The target is the Gp37 protein from Enterobacterales.

Target sequence: MTLDIMRALLALLTKRLPQLEVTFFPEQPERFHLNHPLGAVLLSFARSRFGDIQDVGMVFQPRVLHFTLTLVMRQLNGNEGAIATLDTLRQAVGGFMPPDCRRPLWLIDEVFLGQSEGLWQYALTVATETWFVQDAPQEVLPRTREAFMKTENNEVAYGEVSLQR

Starting minibinder: DEEEEEEEEEAEKIAKEVLDILEESAAKSDDGDYDFEEVAPKVLPKVPESVRPAIKNALKRSSGRRVGVKDIAIFVKFAASGRRR

Predicted structure:
Amino acid sequence: MTLDIMRALLALLTKRLPQLEVTFFPEQPERFHLNHPLGAVLLSFARSRFGDIQDVGMVFQPRVLHFTLTLVMRQLNGNEGAIATLDTLRQAVGGFMPPDCRRPLWLIDEVFLGQSEGLWQYALTVATETWFVQDAPQEVLPRTREAFMKTENNEVAYGEVSLQR
Amino acid sequence: DEEEEEEEEEAEKIAKEVLDILEESAAKSDDGDYDFEEVAPKVLPKVPESVRPAIKNALKRSSGRRVGVKDIAIFVKFAASGRRR
């Protein structure tokens, strides 16, 4: 699920930015070294937000995921620099449809962190939307008839809750 | 070499201390964001004086944004490592 989305995004970025190191964000950021001659894109999962329950009989919710693309580049300007790479990065990810998602990726925010020792650092935050669905219980769902009647009026955006028919 | 490794270890230690300070502040927020006014006085004395303006600016630029505290830790690591020559 989340990791499958991240792997798909990593594969996309690797294909669109073959001249850079493209990896998951390091588990110990204080130990990170940039060994690549041009720069790196580091992918991390930032957060999720969960929407309202959509079903009367089970936990079934929209889930918006935020991912951060950290760009570290040895040059700012020129065709091999951070500015040109950001232009490519926005176009690579904007509109990409990840596996098991309801929406293509969209852009949230872009931040310049600064420059130190010839390294230029930016972070681009993107989002997509998927579902959270509970594992199916083995017993009869006790609330099938009495569950969350008020959610029926809001199901138009995501399709129907079939348990209510 | 030995001198280079000691400077690298010191930069890693500084970046880890900064990360811990930022994470402590971020834990008080629903969004996981730090409070610049809280963290700046704690972070800046721990970093070399030569890089304090750059780190202060990174903290300002990232405050209230959806950039994770870990990005600042990487930036601090680079800044502190740049003095190894």
């Amino acid at each position: 699920m989340t990791l499958d989305i991240m792997r798909a995004l990593l594969a996309l970025l690797t294909k669109r930015l073959p001249q850079l190191e493209v990896t998951f964000f390091p588990e110990q950021p204080e130990r990170f070294h940039l060994n690549h001659p041009l720069g790196a894109v580091l992918l991390s999962f930032a957060r999720s937000r969960f929407g309202d329950i959509q079903d009367v009989g089970m936990v079934f919710q929209p889930r918006v995921l935020h991912f951060t693309l950290t760009l570290v580049m040895r040059q700012l300007n020129g065709n091999e620099g951070a500015i040109a790479t950001l232009d490519t990065l926005r176009q690579a990810v904007g509109g990409f449809m990840p596996p098991d998602c309801r929406r293509p990726l969209w852009l949230i925010d872009e931040v310049f962190l600064g420059q130190s020792e010839g390294l230029w650092q930016y972070a681009l935050t993107v989002a997509t939307e998927t579902w959270f669905v509970q594992d199916a219980p083995q017993e009869v769902l006790p609330r099938t008839r009495e569950a969350f009647m008020k959610t029926e009026n809001n199901e138009v955006a995501y399709g129907e809750v079939s348990l209510q028919r | 070499d030995e001198e280079e490794e000691e400077e690298e270890e010191e930069a890693e230690k500084i970046a880890k201390e900064v990360l811990d300070i930022l994470e402590e502040s971020a834990a008080k927020s629903d969004d996981g964001d730090y409070d610049f006014e809280e963290v700046a006085p704690k972070v800046l004395p721990k970093v070399p004086e030569s890089v304090r303006p750059a780190i202060k600016n990174a903290l300002k630029r990232s405050s209230g944004r959806r950039v994770g505290v870990k990005d600042i830790a990487i930036f601090v690591k680079f800044a502190a490592s740049g003095r190894r020559r």

Every structure here is a prediction, and every verdict on binding is computed from those structures rather than measured.

The first candidate makes two edits to the binder, R65Q and F75L, and is predicted to be strongly deleterious compared with the starting design, our initial reference. Binder R65, in a loop, had formed a salt bridge with target D109, while F75 on helix 4 lay against target G114, Q115, S116 and Q121. The edits remove a charge and an aromatic ring, but no reliable complex emerges to show which matters.

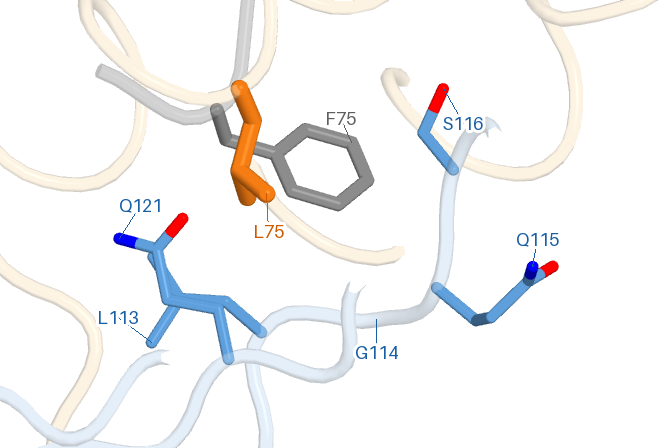
F75L on the reference pose near target G114, Q115, S116 and Q121, with the old side chain gray, the new one orange and target residues blue. These views use one predicted model apiece and draw its polar contacts as dashes; the text follows the consensus of the predictions, so the two can differ.

Pairing R61L with F75M makes the modelled interaction weaker. In the reference, R61 on binder helix 3 touches target F112 and L113 and hydrogen-bonds to the L113 backbone, a bond that leucine's side chain cannot make. The candidate docks differently, with M75 against target F60, W131 and V133, and L61 just grazing target V56.

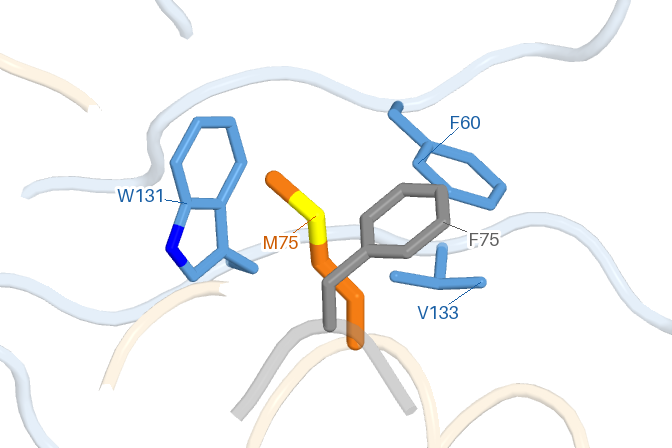
F75M beside target F60, W131 and V133, with the old binder laid onto the new pose.

Next come E12D and D31P, together computed to be highly unfavorable. E12 on binder helix 1 had rested on target R31, and the binder's loop residue D31 had paired with the positive charge of target R47. One edit shortens a side chain, while the other removes a charge and stiffens the loop. Either could explain why the binder's placement becomes uncertain.

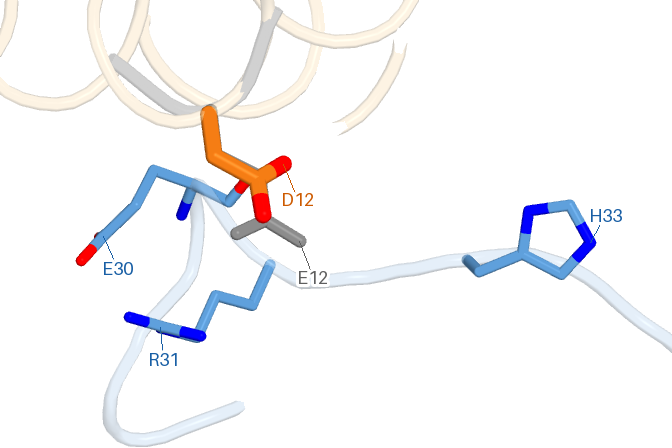
E12D beside target E30, R31 and H33.

With R65F and I72M, the design is expected to be a much weaker binder. Phenylalanine cannot replace the salt bridge from R65 to target D109, whereas I72 on binder helix 4 had only brushed target L113. Without a dependable model of the complex, the new contacts are unknown.

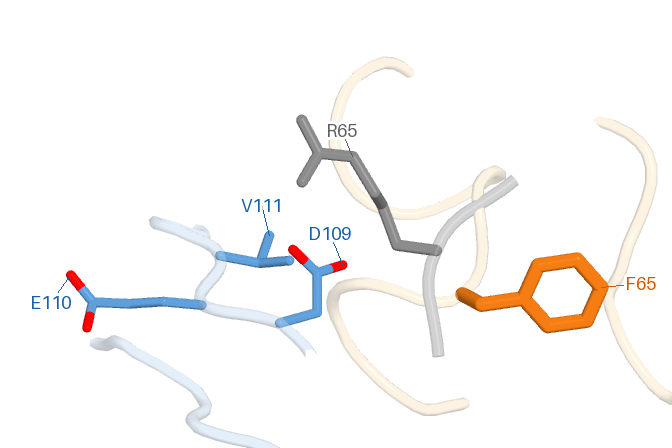
R65F on the reference pose, near target D109, E110 and V111.

A candidate carrying K77V and A79D is predicted to bind far more weakly. On binder helix 4, K77 had touched target E30 and hydrogen-bonded to the backbone of target F32, while A79 skimmed target S116. Valine gives up that bond, and both new residues suit a helix less well, which may contribute to the lack of a convincing complex.

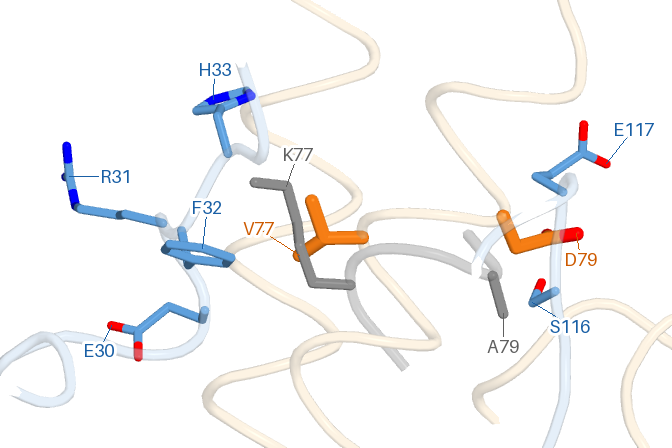
K77V and A79D on the reference pose, near target E30, F32, S116 and E117.

The combination of I74S and K77Q is predicted to be strongly deleterious. Binder I74, on helix 4, had nestled among target F25, P26, P29 and F32. Small, polar serine seems a poor match for that hydrophobic patch, though binder position 77 also loses its charge beside target E30, and the docking is too uncertain to inspect.

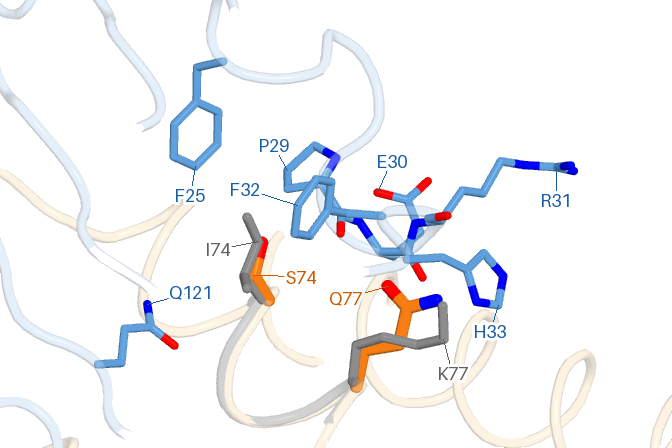
I74S and K77Q on the reference pose, near target F25, P29, E30 and F32.

When R65K joins D71L, the modelled interaction gets much weaker. D71 on binder helix 4 had touched target F25 and hydrogen-bonded to target T70. Leucine drops the polar group, while lysine keeps the charge that faced target D109 but changes its shape. No trustworthy arrangement is found, and the old contacts do not settle why.

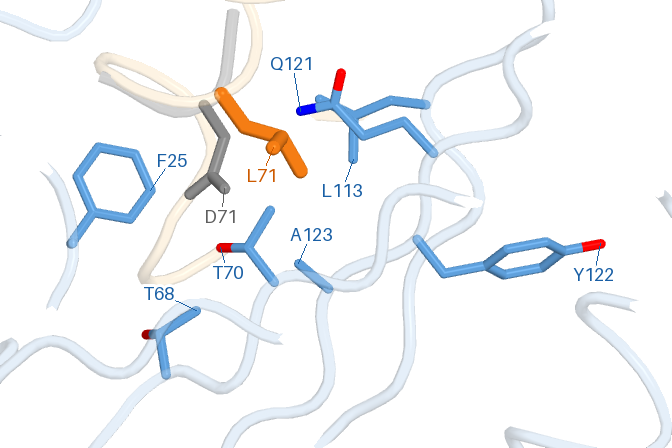
D71L on the reference pose, near target F25, T70 and Q121.

Two edits on helix 3, A58Y and R61K, are computed to be very unfavorable. Binder A58 had made glancing contact with target L113, whose backbone also accepted a bond from R61. A bulky tyrosine might crowd this spot, but the candidate cannot be placed well enough to tell.

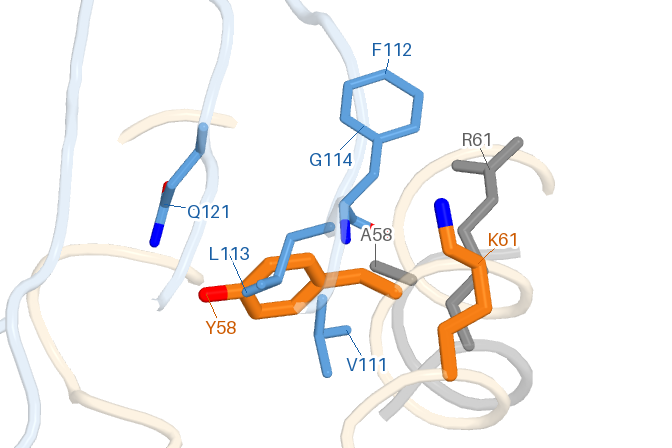
R61K and A58Y on the reference pose, near target F112, L113 and G114.

Making L19K and K77R together gives a design expected to be a far weaker binder. L19 on binder helix 1 had made a nonpolar contact with target P29, where a charged lysine is plausibly unwelcome. Arginine preserves the charge near target E30 but adds bulk. The docking is unresolved, so both edits remain suspects.

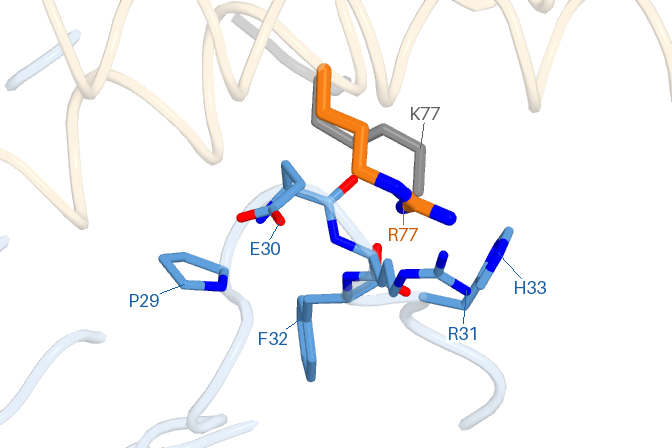
K77R on the reference pose, near target E30, R31 and F32.

L19T with A73V is predicted to be strongly deleterious. Both original residues had touched target P29, from binder helices 1 and 4 respectively. Threonine and valine branch close to the backbone, which might disturb the helices or their fit around that proline, though there is no credible complex to check.

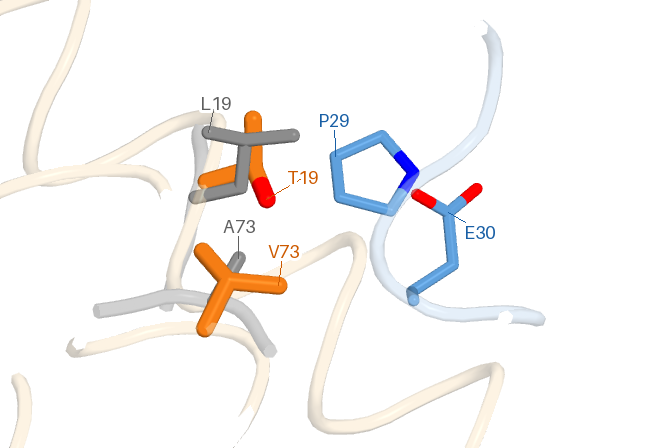
L19T and A73V on the reference pose, near target P29 and E30.

The next candidate combines I74M and S81R on helix 4 and is predicted to bind more tightly. M74 keeps the contacts with target F25, P26, P29 and F32 and adds L42, suggesting that a longer, flexible hydrophobic chain reaches further into the patch. R81 hydrogen-bonds to target H33, where serine had no lasting partner, although binder E8 lets go of that histidine. Either edit could supply the gain, and both enter the new reference.

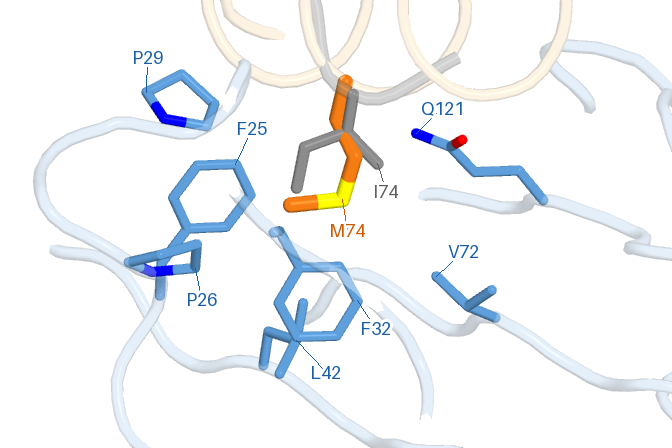
I74M among target F25, P26, P29, F32 and L42.

Adding E12Q and A54L makes the modelled interaction much weaker. Binder Q12 still lies against target E30 and R31, but a hydrogen bond replaces the salt bridge to R31. L54 on helix 3 grazes target Q115 and S116, where alanine had no consistent contact, and binder K77 loses a bond to the backbone of target E30. These modest shifts do not readily explain so large a drop.

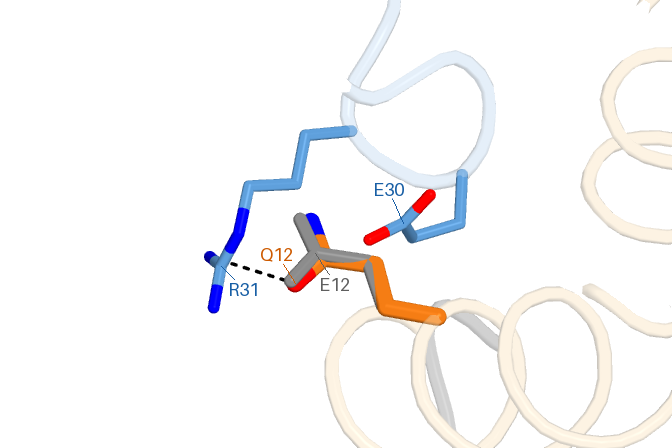
E12Q beside target E30 and R31.

R61N together with G68Y is computed to be highly unfavorable. Binder R61 had touched target F112 and bonded to the L113 backbone, while G68 on helix 4 had no regular partner. The candidate shortens one side chain and introduces a large ring, but its position on the target is too doubtful to reveal the cause.

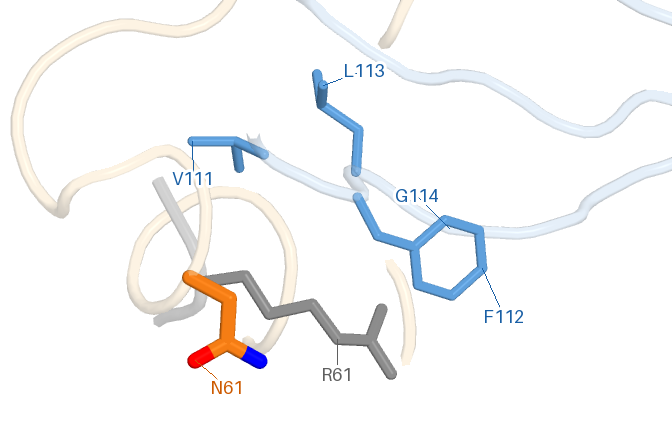
R61N on the reference pose, near target F112 and L113.

Introducing two tyrosines, R61Y and F75Y, is predicted to be very deleterious. The first removes the binder's arginine beside target F112 and L113. The second adds a hydroxyl to the ring lying along target G114, Q115 and S116. That surface may be particular about its partner, but no well-defined complex is available to support the idea.

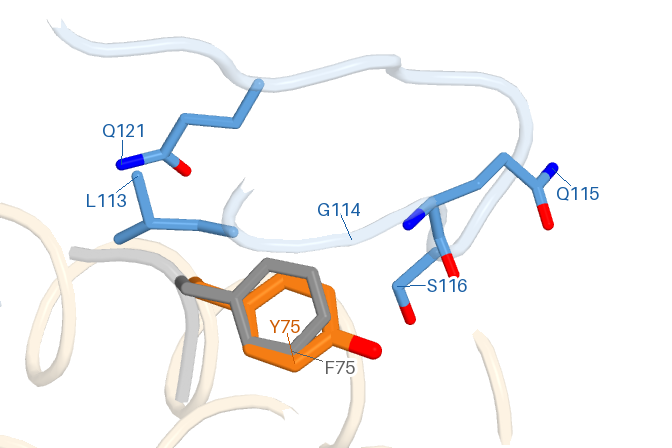
F75Y on the reference pose, near target G114, Q115 and S116.

On helix 4, D71E plus F78M is predicted to be neutral. Binder E71 trades a hydrogen bond with target T70 for one with S44 and keeps its backbone bond to target Q121. M78 covers target F32, V72 and L119 as phenylalanine did, and also reaches Q121. Similar chemistry appears to do a similar job, and the reference stays as it is.

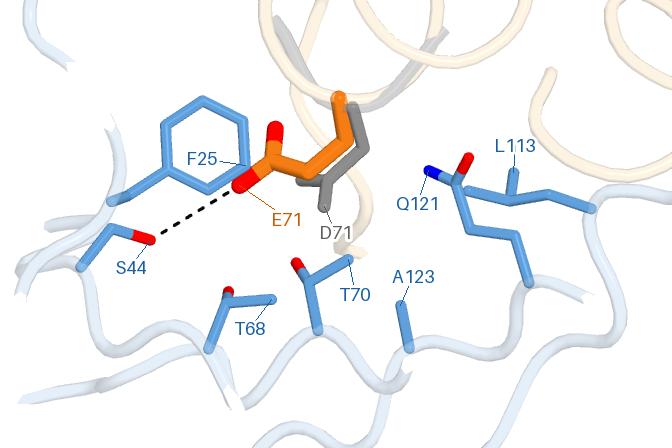
D71E among target F25, S44, T68, T70 and Q121.

A candidate with G68Y and D71P is expected to be a stronger binder. Where glycine offered no side chain, Y68 lies against target T68, V111 and A123 and hydrogen-bonds to target D109 and T125, a mixed surface that suits a ring tipped with a hydroxyl. Binder P71 gives up the bond to target T70 but retains the F25 contact and the backbone bond to Q121. Both edits are carried forward. Since G68Y also appeared in an unfavorable pair with R61N, its value may depend on its neighbors.

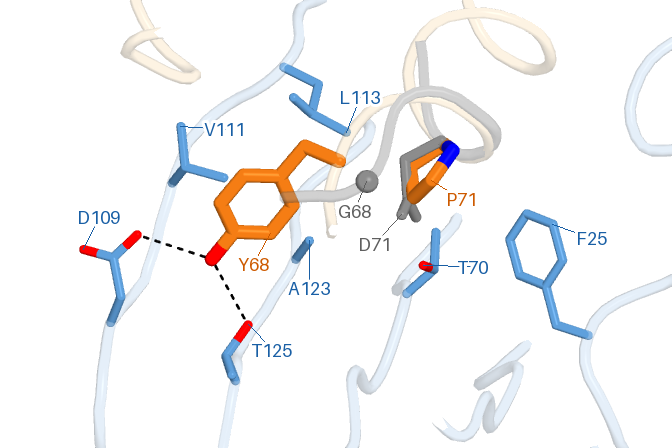
D71P and G68Y among target F25, T70, D109, V111, A123 and T125.

Combining E12Q with V67E is predicted to be beneficial. V67 on binder helix 4 had touched target A46. Glutamate keeps that contact and adds a salt bridge to target R47, a hydrogen bond to H66, contact with T125 and a backbone bond to T68. Binder D33 also pairs with target R47, while Q12 again hydrogen-bonds to target R31. The new polar network is a plausible source of the gain, although V67E is not tested alone. The reference takes on both edits.

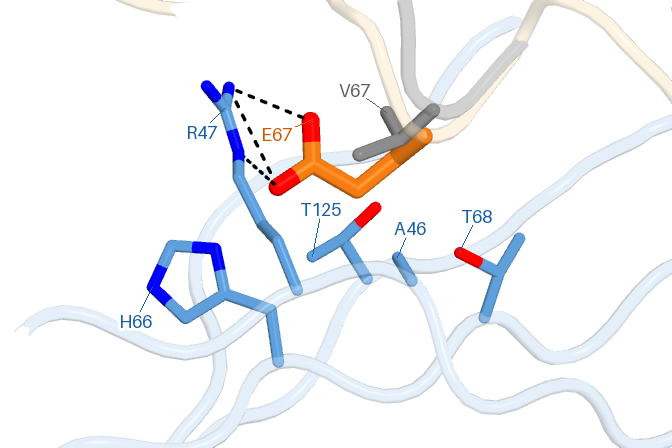
V67E among target A46, R47, H66, T68 and T125.

With R61N and R65K, the modelled interaction is about unchanged. Binder N61 hydrogen-bonds to the backbone of target F112, a residue that arginine had leaned against. K65 only brushes target D109, losing the salt bridge, but it also lacks arginine's close approach to the positive target R47, so the effects may offset. Neither edit is kept, yet the result shows that neither arginine is essential in this setting.

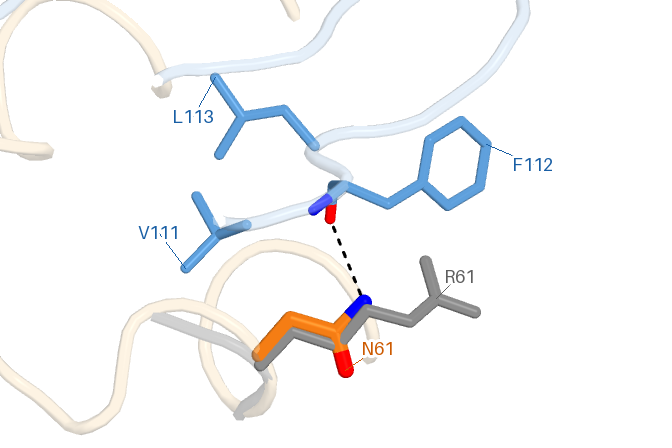
R61N beside target V111, F112 and L113.

The best design overall carries E12Q, V67E, G68Y, D71P, I74M and S81R. It has a confidently modelled interface and is predicted to bind far more tightly than the start.

Final sequence: DEEEEEEEEEAQKIAKEVLDILEESAAKSDDGDYDFEEVAPKVLPKVPESVRPAIKNALKRSSGRREYVKPIAMFVKFAARGRRR

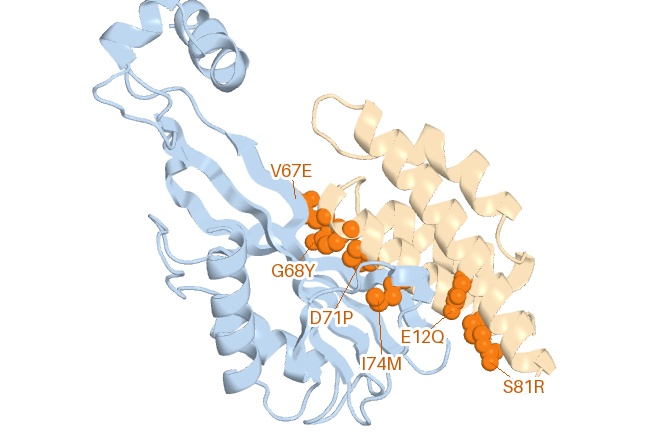
The whole final complex, with the target pale blue, the binder pale orange and side chains that differ from the start as orange spheres.

Against Gp37, the predictions favor an interface carried by binder helix 4. Position 74 suits a long hydrophobic side chain such as methionine, reaching target F25, P26, P29, F32 and L42. Position 78 accepts phenylalanine or methionine against target F32 and L119. Earlier in the helix, the favored set is an acid at 67 facing target R47 and H66, a tyrosine at 68 reaching target D109 and T125, and a proline at 71 against target F25. Binder helix 1 supports these contacts along target P29, E30 and R31, and the loop holding D31 and D33 engages target R47.

The predictions also favor keeping binder F75 along target G114 to S116, L19 on target P29, and K77 beside target E30 and F32, since every candidate that replaces one of them is computed to be unfavorable. They argue against putting small polar or charged residues on the hydrophobic patch around target P29. All edits come in pairs, so these preferences are inferences, and the mixed outcomes for E12Q, R61N, R65K and G68Y show that an edit from an unfavorable pair can deserve another try in a different setting.